Biochemist: The target is a methyl-accepting transducer domain-containing protein from Bacillales, possibly just one domain of it.

Target sequence: MQALNEQTGMIHNKTLEMSHMVQELNGSSNEIKNVIEIVKTIANQTNLLALNSAIEAARAGAHGKGFAVVADEVRKLADETKASVEQIASLIEESNAVTNDVVAAIEQIQALMHIGKKENEKLMVAFEGISTNVESTINDFQSVSQQISTLSTVIATMGSSSEQLEESASILDQTIQNF

Starting minibinder: SEMVRRLRRINRKIQRSIKTLERILRRMRRIGAPMLAPLARATEELIALLKGNKSLIEQAIALM

A model of the two together, with the target as the first chain:
């Protein structure tokens, strides 16, 4: 009984810790999703600015060649950034899927704990019944003990009566012989 | 145990993404073009959030 209640309390505390961690992960995931959208927006704007700069550099001919190299490198970085954050978005969705599986596991643990609590209540009722039967058995035993005491008294009285009868018979026999 | 394996795999991938973004950020700063400044700041913020998320995932694994 005590060990089962202690285990249930430890499991309950563990599920609360896991629930808190899930909440923190959900908050972190949502914050990351928001920043990813901001990064994607800025990357697209940077890409467009770099494209326009590259066009203007091409129109400047030989004088714009250095700017064209820089503009192309900026565009490439914007594209690489966008690709990277899209991959991260996929990882966040994968993390959310695991988080949802954790929630389902927590709910299943809580359901099992409820079933266990109800079974423990049934056990407590059964132990109450056993305790009542033990009390009744003790009372019966006390009654039987008292009956034994009474029988002992009767047996002792019968022994005394038998001794008295034996003595009376002996006296009668002596009286007859002395005649 | 399956959930722990999935989380560890995700964390390894997050770490690789952090490294990739850090390389990209260093290139942005090396170029120094003013049009990259907003993207560099947003990228830096994302890196910080990812490091925090990785730490939270490590804590979640420890509870399992």
């Amino acid at each position: 009984m005590q060990a089962l209640n202690e285990q249930t309390g430890m499991i309950h505390n563990k599920t609360l810790e896991m629930s808190h961690m899930v909440q923190e992960l959900n908050g972190s995931s949502n914050e990351i999703k928001n920043v990813i959208e901001i990064v994607k927006t800025i990357a697209n704007q940077t890409n467009l600015l770099a494209l326009n700069s590259a066009i203007e550099a091409a129109r400047a001919g030989a004088h714009g060649k250095g700017f064209a190299v820089v503009a192309d490198e900026v565009r490439k970085l914007a594209d690489e950034t966008k690709a990277s954050v899209e991959q991260i978005a996929s990882l966040i969705e994968e993390s959310n899927a695991v988080t949802n599986d954790v929630v389902a596991a927590i709910e299943q643990i809580q359901a099992l704990m409820h079933i266990g609590k109800k079974e423990n209540e049934k056990l407590m009722v059964a132990f109450e019944g056993i305790s009542t039967n033990v009390e009744s058995t003790i009372n019966d035993f006390q009654s039987v003990s008292q009956q034994i005491s009474t029988l002992s008294t009767v047996i002792a009285t019968m022994g005394s009566s038998s001794e008295q009868l034996e003595e009376s018979a002996s006296i009668l026999d002596q009286t007859i012989q002395n005649f | 145990s399956e959930m722990v394996r999935r989380l560890r795999r995700i964390n390894r991938k997050i770490q690789r993404s952090i490294k990739t973004l850090e390389r990209i950020l260093r290139r942005m700063r090396r170029i120094g073009a003013p049009m990259l400044a907003p993207l560099a700041r947003a990228t830096e913020e994302l890196i910080a959030l990812l490091k925090g998320n990785k730490s939270l995932i490590e804590q979640a694994i420890a509870l399992m």

How does this design sit?

Structural biologist: Every structure and binding outcome here is computed, not measured. The binder lays two helices along the target's helices. Its first runs from M3, against target D101 and V102, to I31, against target E73, with R6 and R27 forming salt bridges. Its second returns along a largely hydrophobic strip, from M35 on target L49 and V74 to L63 near target K14. This is our initial working design.

Biochemist: For the first round, rate M3R as a modification to binding.

Structural biologist: Harmful, most likely. Methionine rests on target D101 and V102, whereas the arginine variant has no reliable modelled pose. Arginine could in principle pair with the aspartate, but nonpolar contact with the valine may matter more.

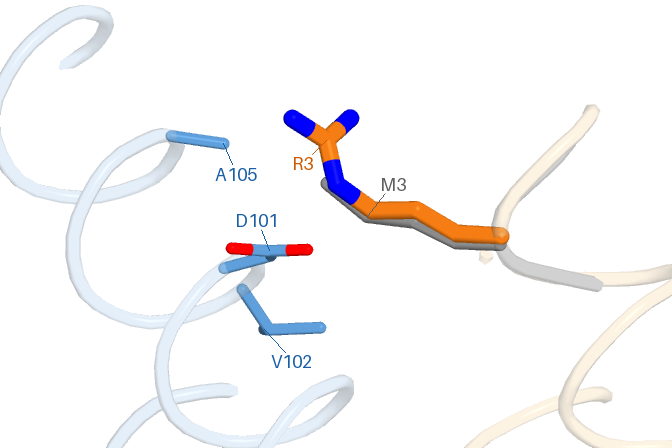
M3R beside target D101, V102 and A105, with the old side chain gray, the new one orange and target residues blue. Dashes in these pictures mark polar contacts in a single prediction; the description keeps to bonds found in a majority of the models.

Biochemist: With L36F, would you call the result a stronger or weaker binder?

Structural biologist: Weaker, by prediction. Leucine, early in the second helix, leans on target V74. With phenylalanine the binder cannot be placed confidently, perhaps because a rigid ring fits that space poorly.

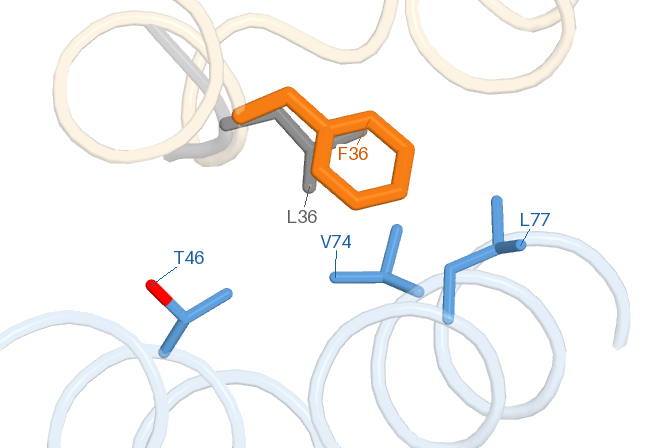
L36F with target T46, V74 and L77.

Biochemist: Evaluate M35W: better binder, worse binder, or equivalent?

Structural biologist: A worse binder is predicted. The flexible methionine lies against target L49 and V74. Tryptophan is also hydrophobic but much bulkier, and the pose becomes uncertain, so I suspect crowding.

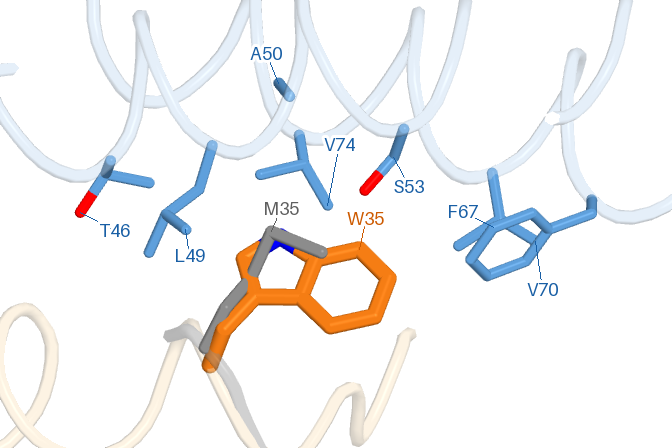
M35W among target L49, A50, V70 and V74.

Biochemist: What happens to binding when the binder carries M35P?

Structural biologist: It probably stays level. Proline gives up methionine's packing and only grazes target T46 and L49, while binder L36 picks up target L77. That may compensate, and proline is often tolerated near the start of a helix. With no gain, we keep methionine.

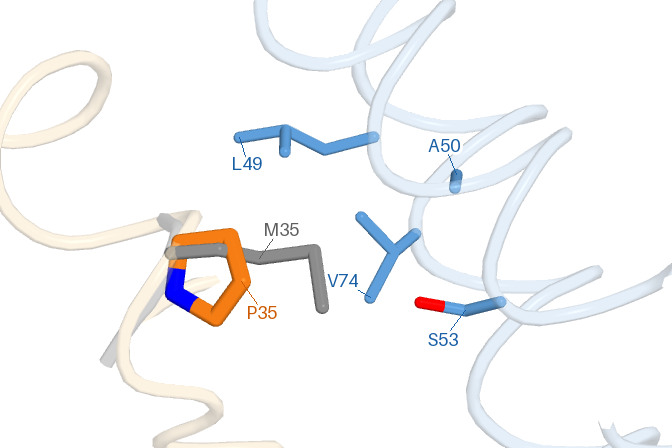
M35P near target L49, A50, S53 and V74.

Biochemist: How does binding shift, if at all, with M3R and L56F together?

Structural biologist: The prediction shifts downward. Binder M3 normally meets target D101 and V102, and binder L56 meets target E24 and L25, but this variant has no dependable pose. M3R was already unfavorable alone, so we cannot judge the phenylalanine separately.

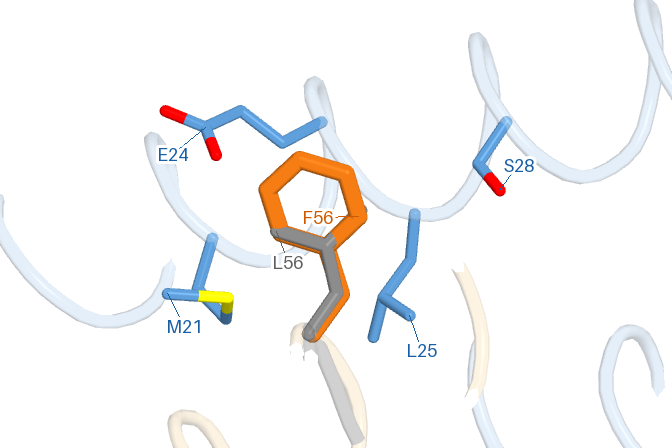
L56F near target M21, E24, L25 and S28, with the variant laid onto the earlier design's pose.

Biochemist: Does R6N help or hurt?

Structural biologist: It is predicted to hurt. Arginine both lies against target V98 and forms a salt bridge with target D101. Asparagine is shorter and uncharged, so it probably cannot do both jobs, though the pose is too uncertain to show that.

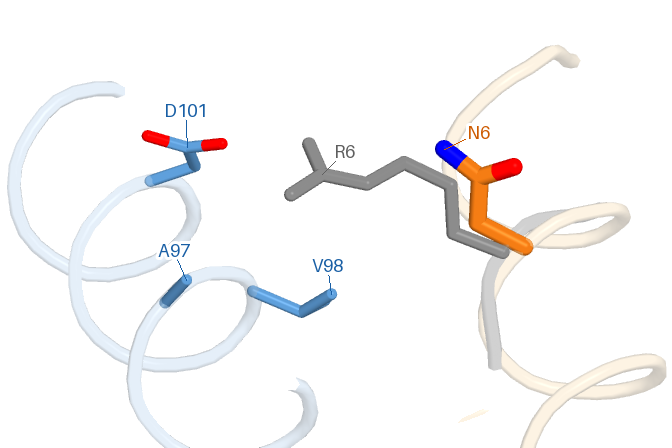
R6N near target A97, V98 and D101, with the variant laid onto the earlier design's pose.

Biochemist: How would you rate M35K?

Structural biologist: Harmful, most likely, and no convincing pose emerges. Lysine has roughly methionine's reach but would bring a charge toward target L49 and V74. Given tryptophan and proline, I infer that this position accepts modest nonpolar side chains more readily than bulk or charge.

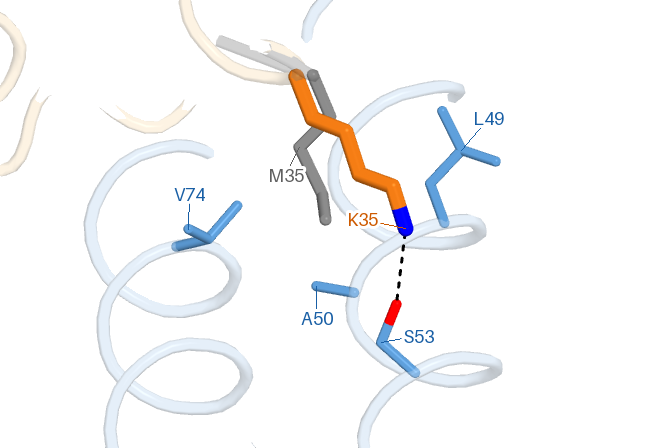
M35K with target L49, A50, S53 and V74.

Biochemist: Would I10M with L36M make a stronger or weaker binder?

Structural biologist: Weaker, in the model. Binder I10 sits on target E94 and S95, and binder L36 on target V74. Both replacements trade a branched side chain for a more flexible one, which might loosen the fit. The new contacts are unresolved, and either replacement could be responsible.

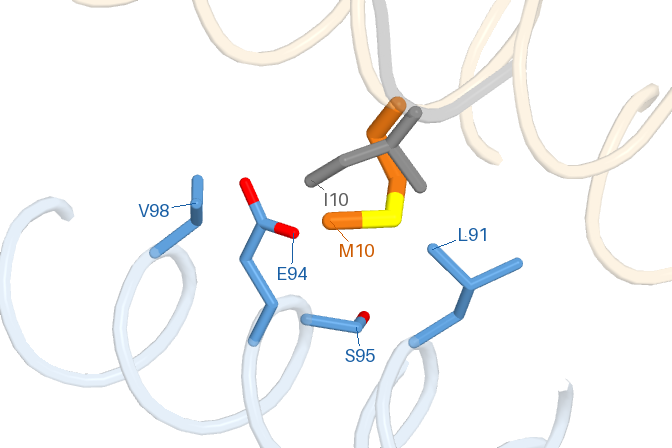
I10M beside target L91, E94, S95 and V98.

Biochemist: Is L56R better, worse, or equivalent?

Structural biologist: Worse, as computed. Leucine covers target E24 and L25. Arginine might seem a partner for the glutamate, but the model finds no settled arrangement. As at binder position 3, a nearby acid does not seem to justify giving up hydrophobic contact.

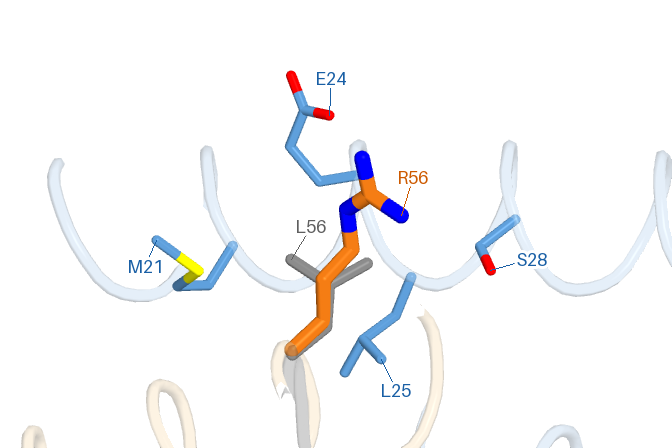
L56R with target M21, E24, L25 and S28.

Biochemist: What happens when the binder carries I31T and L49A?

Structural biologist: Predicted binding improves greatly. Binder I31 rested on target E73, and threonine only brushes V70, E73 and L77 there. Binder L49 lay on target E31, I32 and V35, and alanine just skims E31 and I32. Elsewhere, binder K13 gains a salt bridge with target E94, and binder M28 and L36 settle against target L77.

Smaller side chains may let the helices seat better, although neither replacement can be credited alone. Both enter the working design.

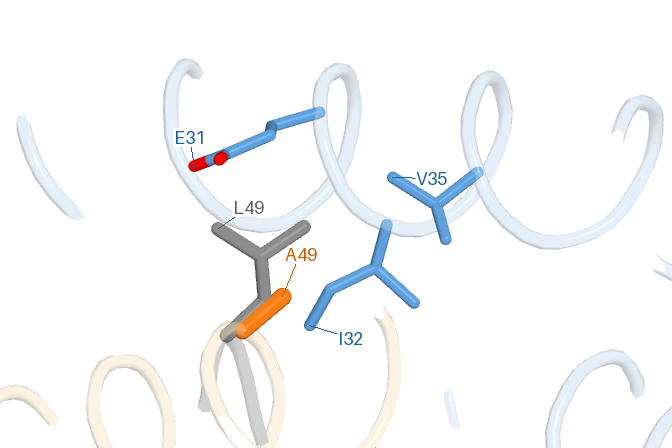
L49A beside target E31, I32 and V35.

Biochemist: How does binding shift with M3I on that background?

Structural biologist: Upward, the model predicts. Methionine touched target D101 and V102, while isoleucine packs only on V102, and binder L63 loses a contact with target M18. Those contacts do not explain the gain, though a compact hydrophobic side chain plausibly suits the valine. M3I is carried forward.

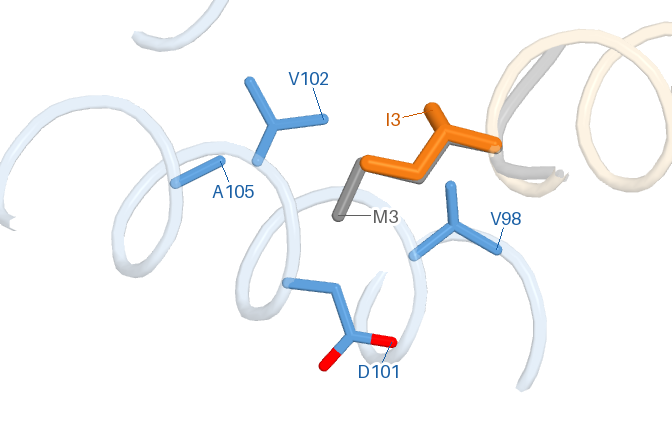
M3I near target V98, D101, V102 and A105.

Biochemist: Does A33L with A60L help or hurt?

Structural biologist: Neither, by prediction. In the binder's loop, A33 hardly reaches target V70 and V74, whereas leucine rests on V70. Binder position 60 switches from target M21 to L25, binder L56 picks up M21, and binder I57 gains target L25. However, binder L36 loses target L77, and binder I3 moves from target V102 to D101. Gains and losses may cancel, and the working design is unchanged.

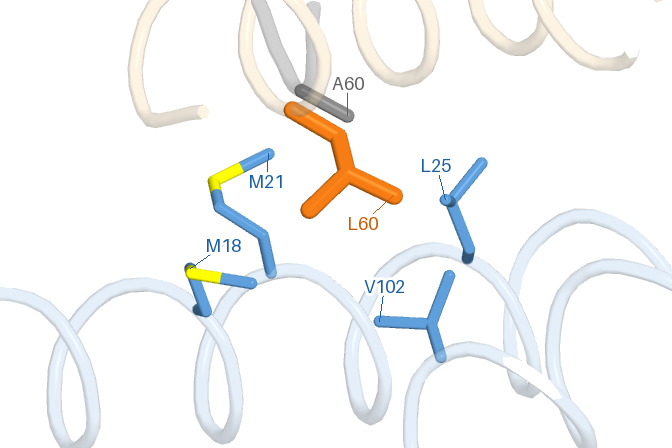
A60L among target M18, M21, L25 and V102.

Biochemist: Rate L7S together with A33P.

Structural biologist: Very harmful, most likely, with no trustworthy pose. Serine would remove much of binder L7's hydrophobic contact with target V98. Proline could constrain the loop where alanine lightly touched target V70 and V74. Either or both could account for the drop.

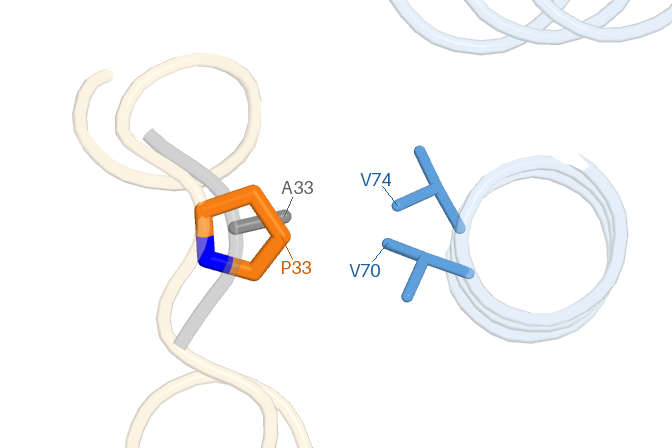
A33P near target V70 and V74.

Biochemist: Is the L63N variant stronger or weaker?

Structural biologist: Much weaker, according to the prediction. Binder L63 lies on target M21, and its backbone hydrogen-bonds to target K14. Asparagine could still offer that backbone, yet the pose becomes unreliable. That points to the nonpolar side chain, or perhaps to asparagine's poorer support for a helix.

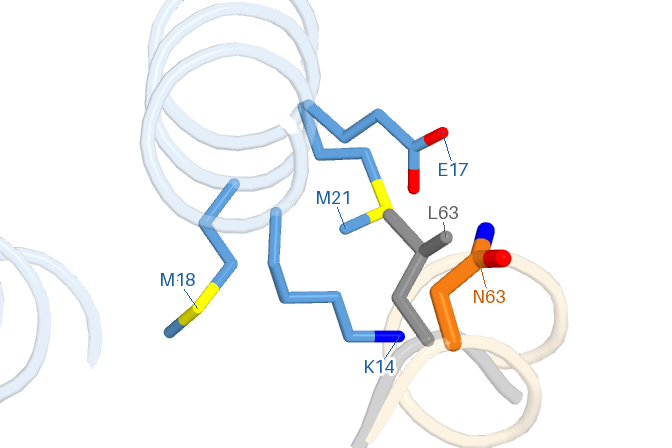
L63N with target K14, E17, M18 and M21.

Biochemist: Evaluate M35E with A60K.

Structural biologist: A far worse binder is expected, and its placement is uncertain. Both replacements put charges where nonpolar residues meet: binder M35 on target L49 and V74, and binder A60 on target M21. Burying charge is costly, which fits M35K, but the two effects cannot be separated.

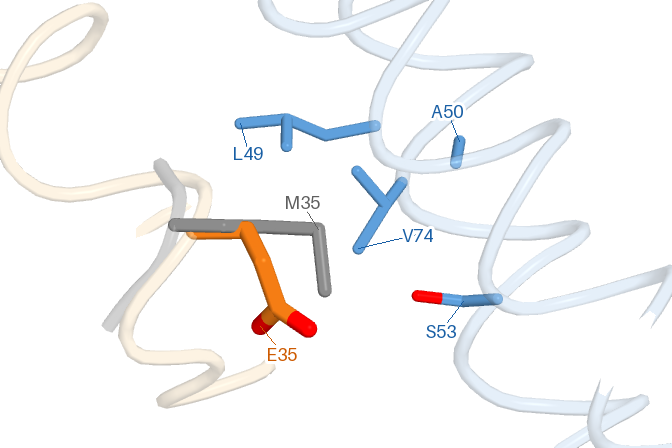
M35E beside target L49, A50, S53 and V74.

Biochemist: What happens to binding with I57S?

Structural biologist: It probably deteriorates sharply. Isoleucine only grazes target L25 and S95, and serine still grazes L25, so the direct contacts explain little. Farther away, binder K13 loses its salt bridge with target E94. The isoleucine may help hold the binder's two helices in position.

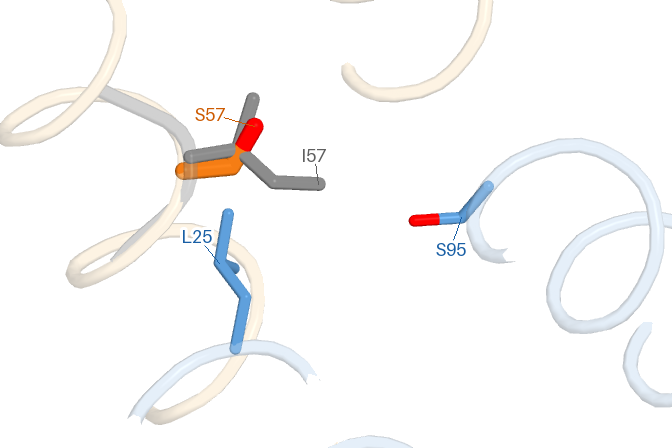
I57S near target L25 and S95.

Biochemist: How does binding shift with A60L alone?

Structural biologist: Predicted binding shifts upward. Alanine touched target M21, while leucine reaches target L25 and V102, apparently filling space between two target helices. Binder L56 gains target M21, binder I57 gains target L25, and binder I3 gains target D101, although binder L63 loses its backbone hydrogen bond to target K14.

We keep A60L. Since pairing it with A33L was neutral, the loop leucine seems to offset its benefit, possibly by drawing binder L36 off target L77.

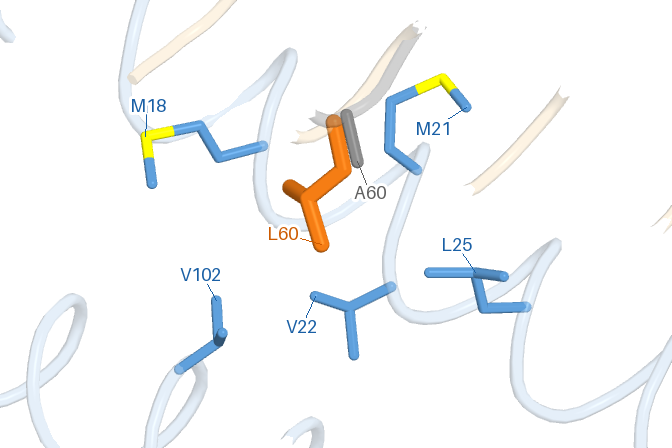
A60L with target M18, M21, V22, L25 and V102.

Biochemist: Which design comes out best overall?

Structural biologist: The one carrying M3I, I31T, L49A and A60L. It has a confident modelled interface and is predicted to bind far better than the start.

Final sequence: SEIVRRLRRINRKIQRSIKTLERILRRMRRTGAPMLAPLARATEELIAALKGNKSLIEQLIALM

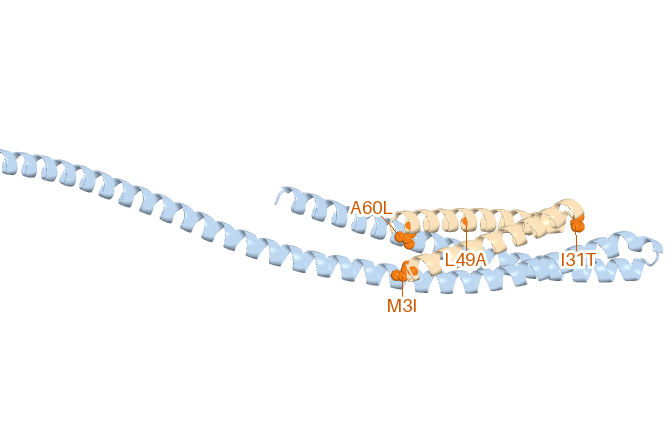
The whole final complex, with the target pale blue, the binder pale orange and side chains that differ from the start as orange spheres.

Biochemist: What does this target want from a binder?

Structural biologist: The predictions favor a long hydrophobic seam with salt bridges alongside it. On the binder's first helix, that means isoleucine at 3, with L7 and I10 against target V98. Binder R6, K13 and R27 supply long, positive side chains for target D101, E94 and the E73 and E80 pair, respectively, though only R6 was varied.

On the second helix, they favor aliphatic side chains at 56, 57, 60 and 63 around target M21 and L25, with leucine preferred to alanine at 60. Position 35 suits methionine or proline near target L49, and position 36 suits leucine near target V74 and L77. Binder L39, L46 and L50 continue the seam, and binder N53 hydrogen-bonds to target S28, all unvaried. Small residues at binder 31 and 49 are favored as a pair.

The predictions argue against large rings at 35 and 36, charges at 3, 35 and 56 even where a target acid is close, and short polar residues at 6, 57 and 63. They favor adding bulk only where there seems to be room, as at 60.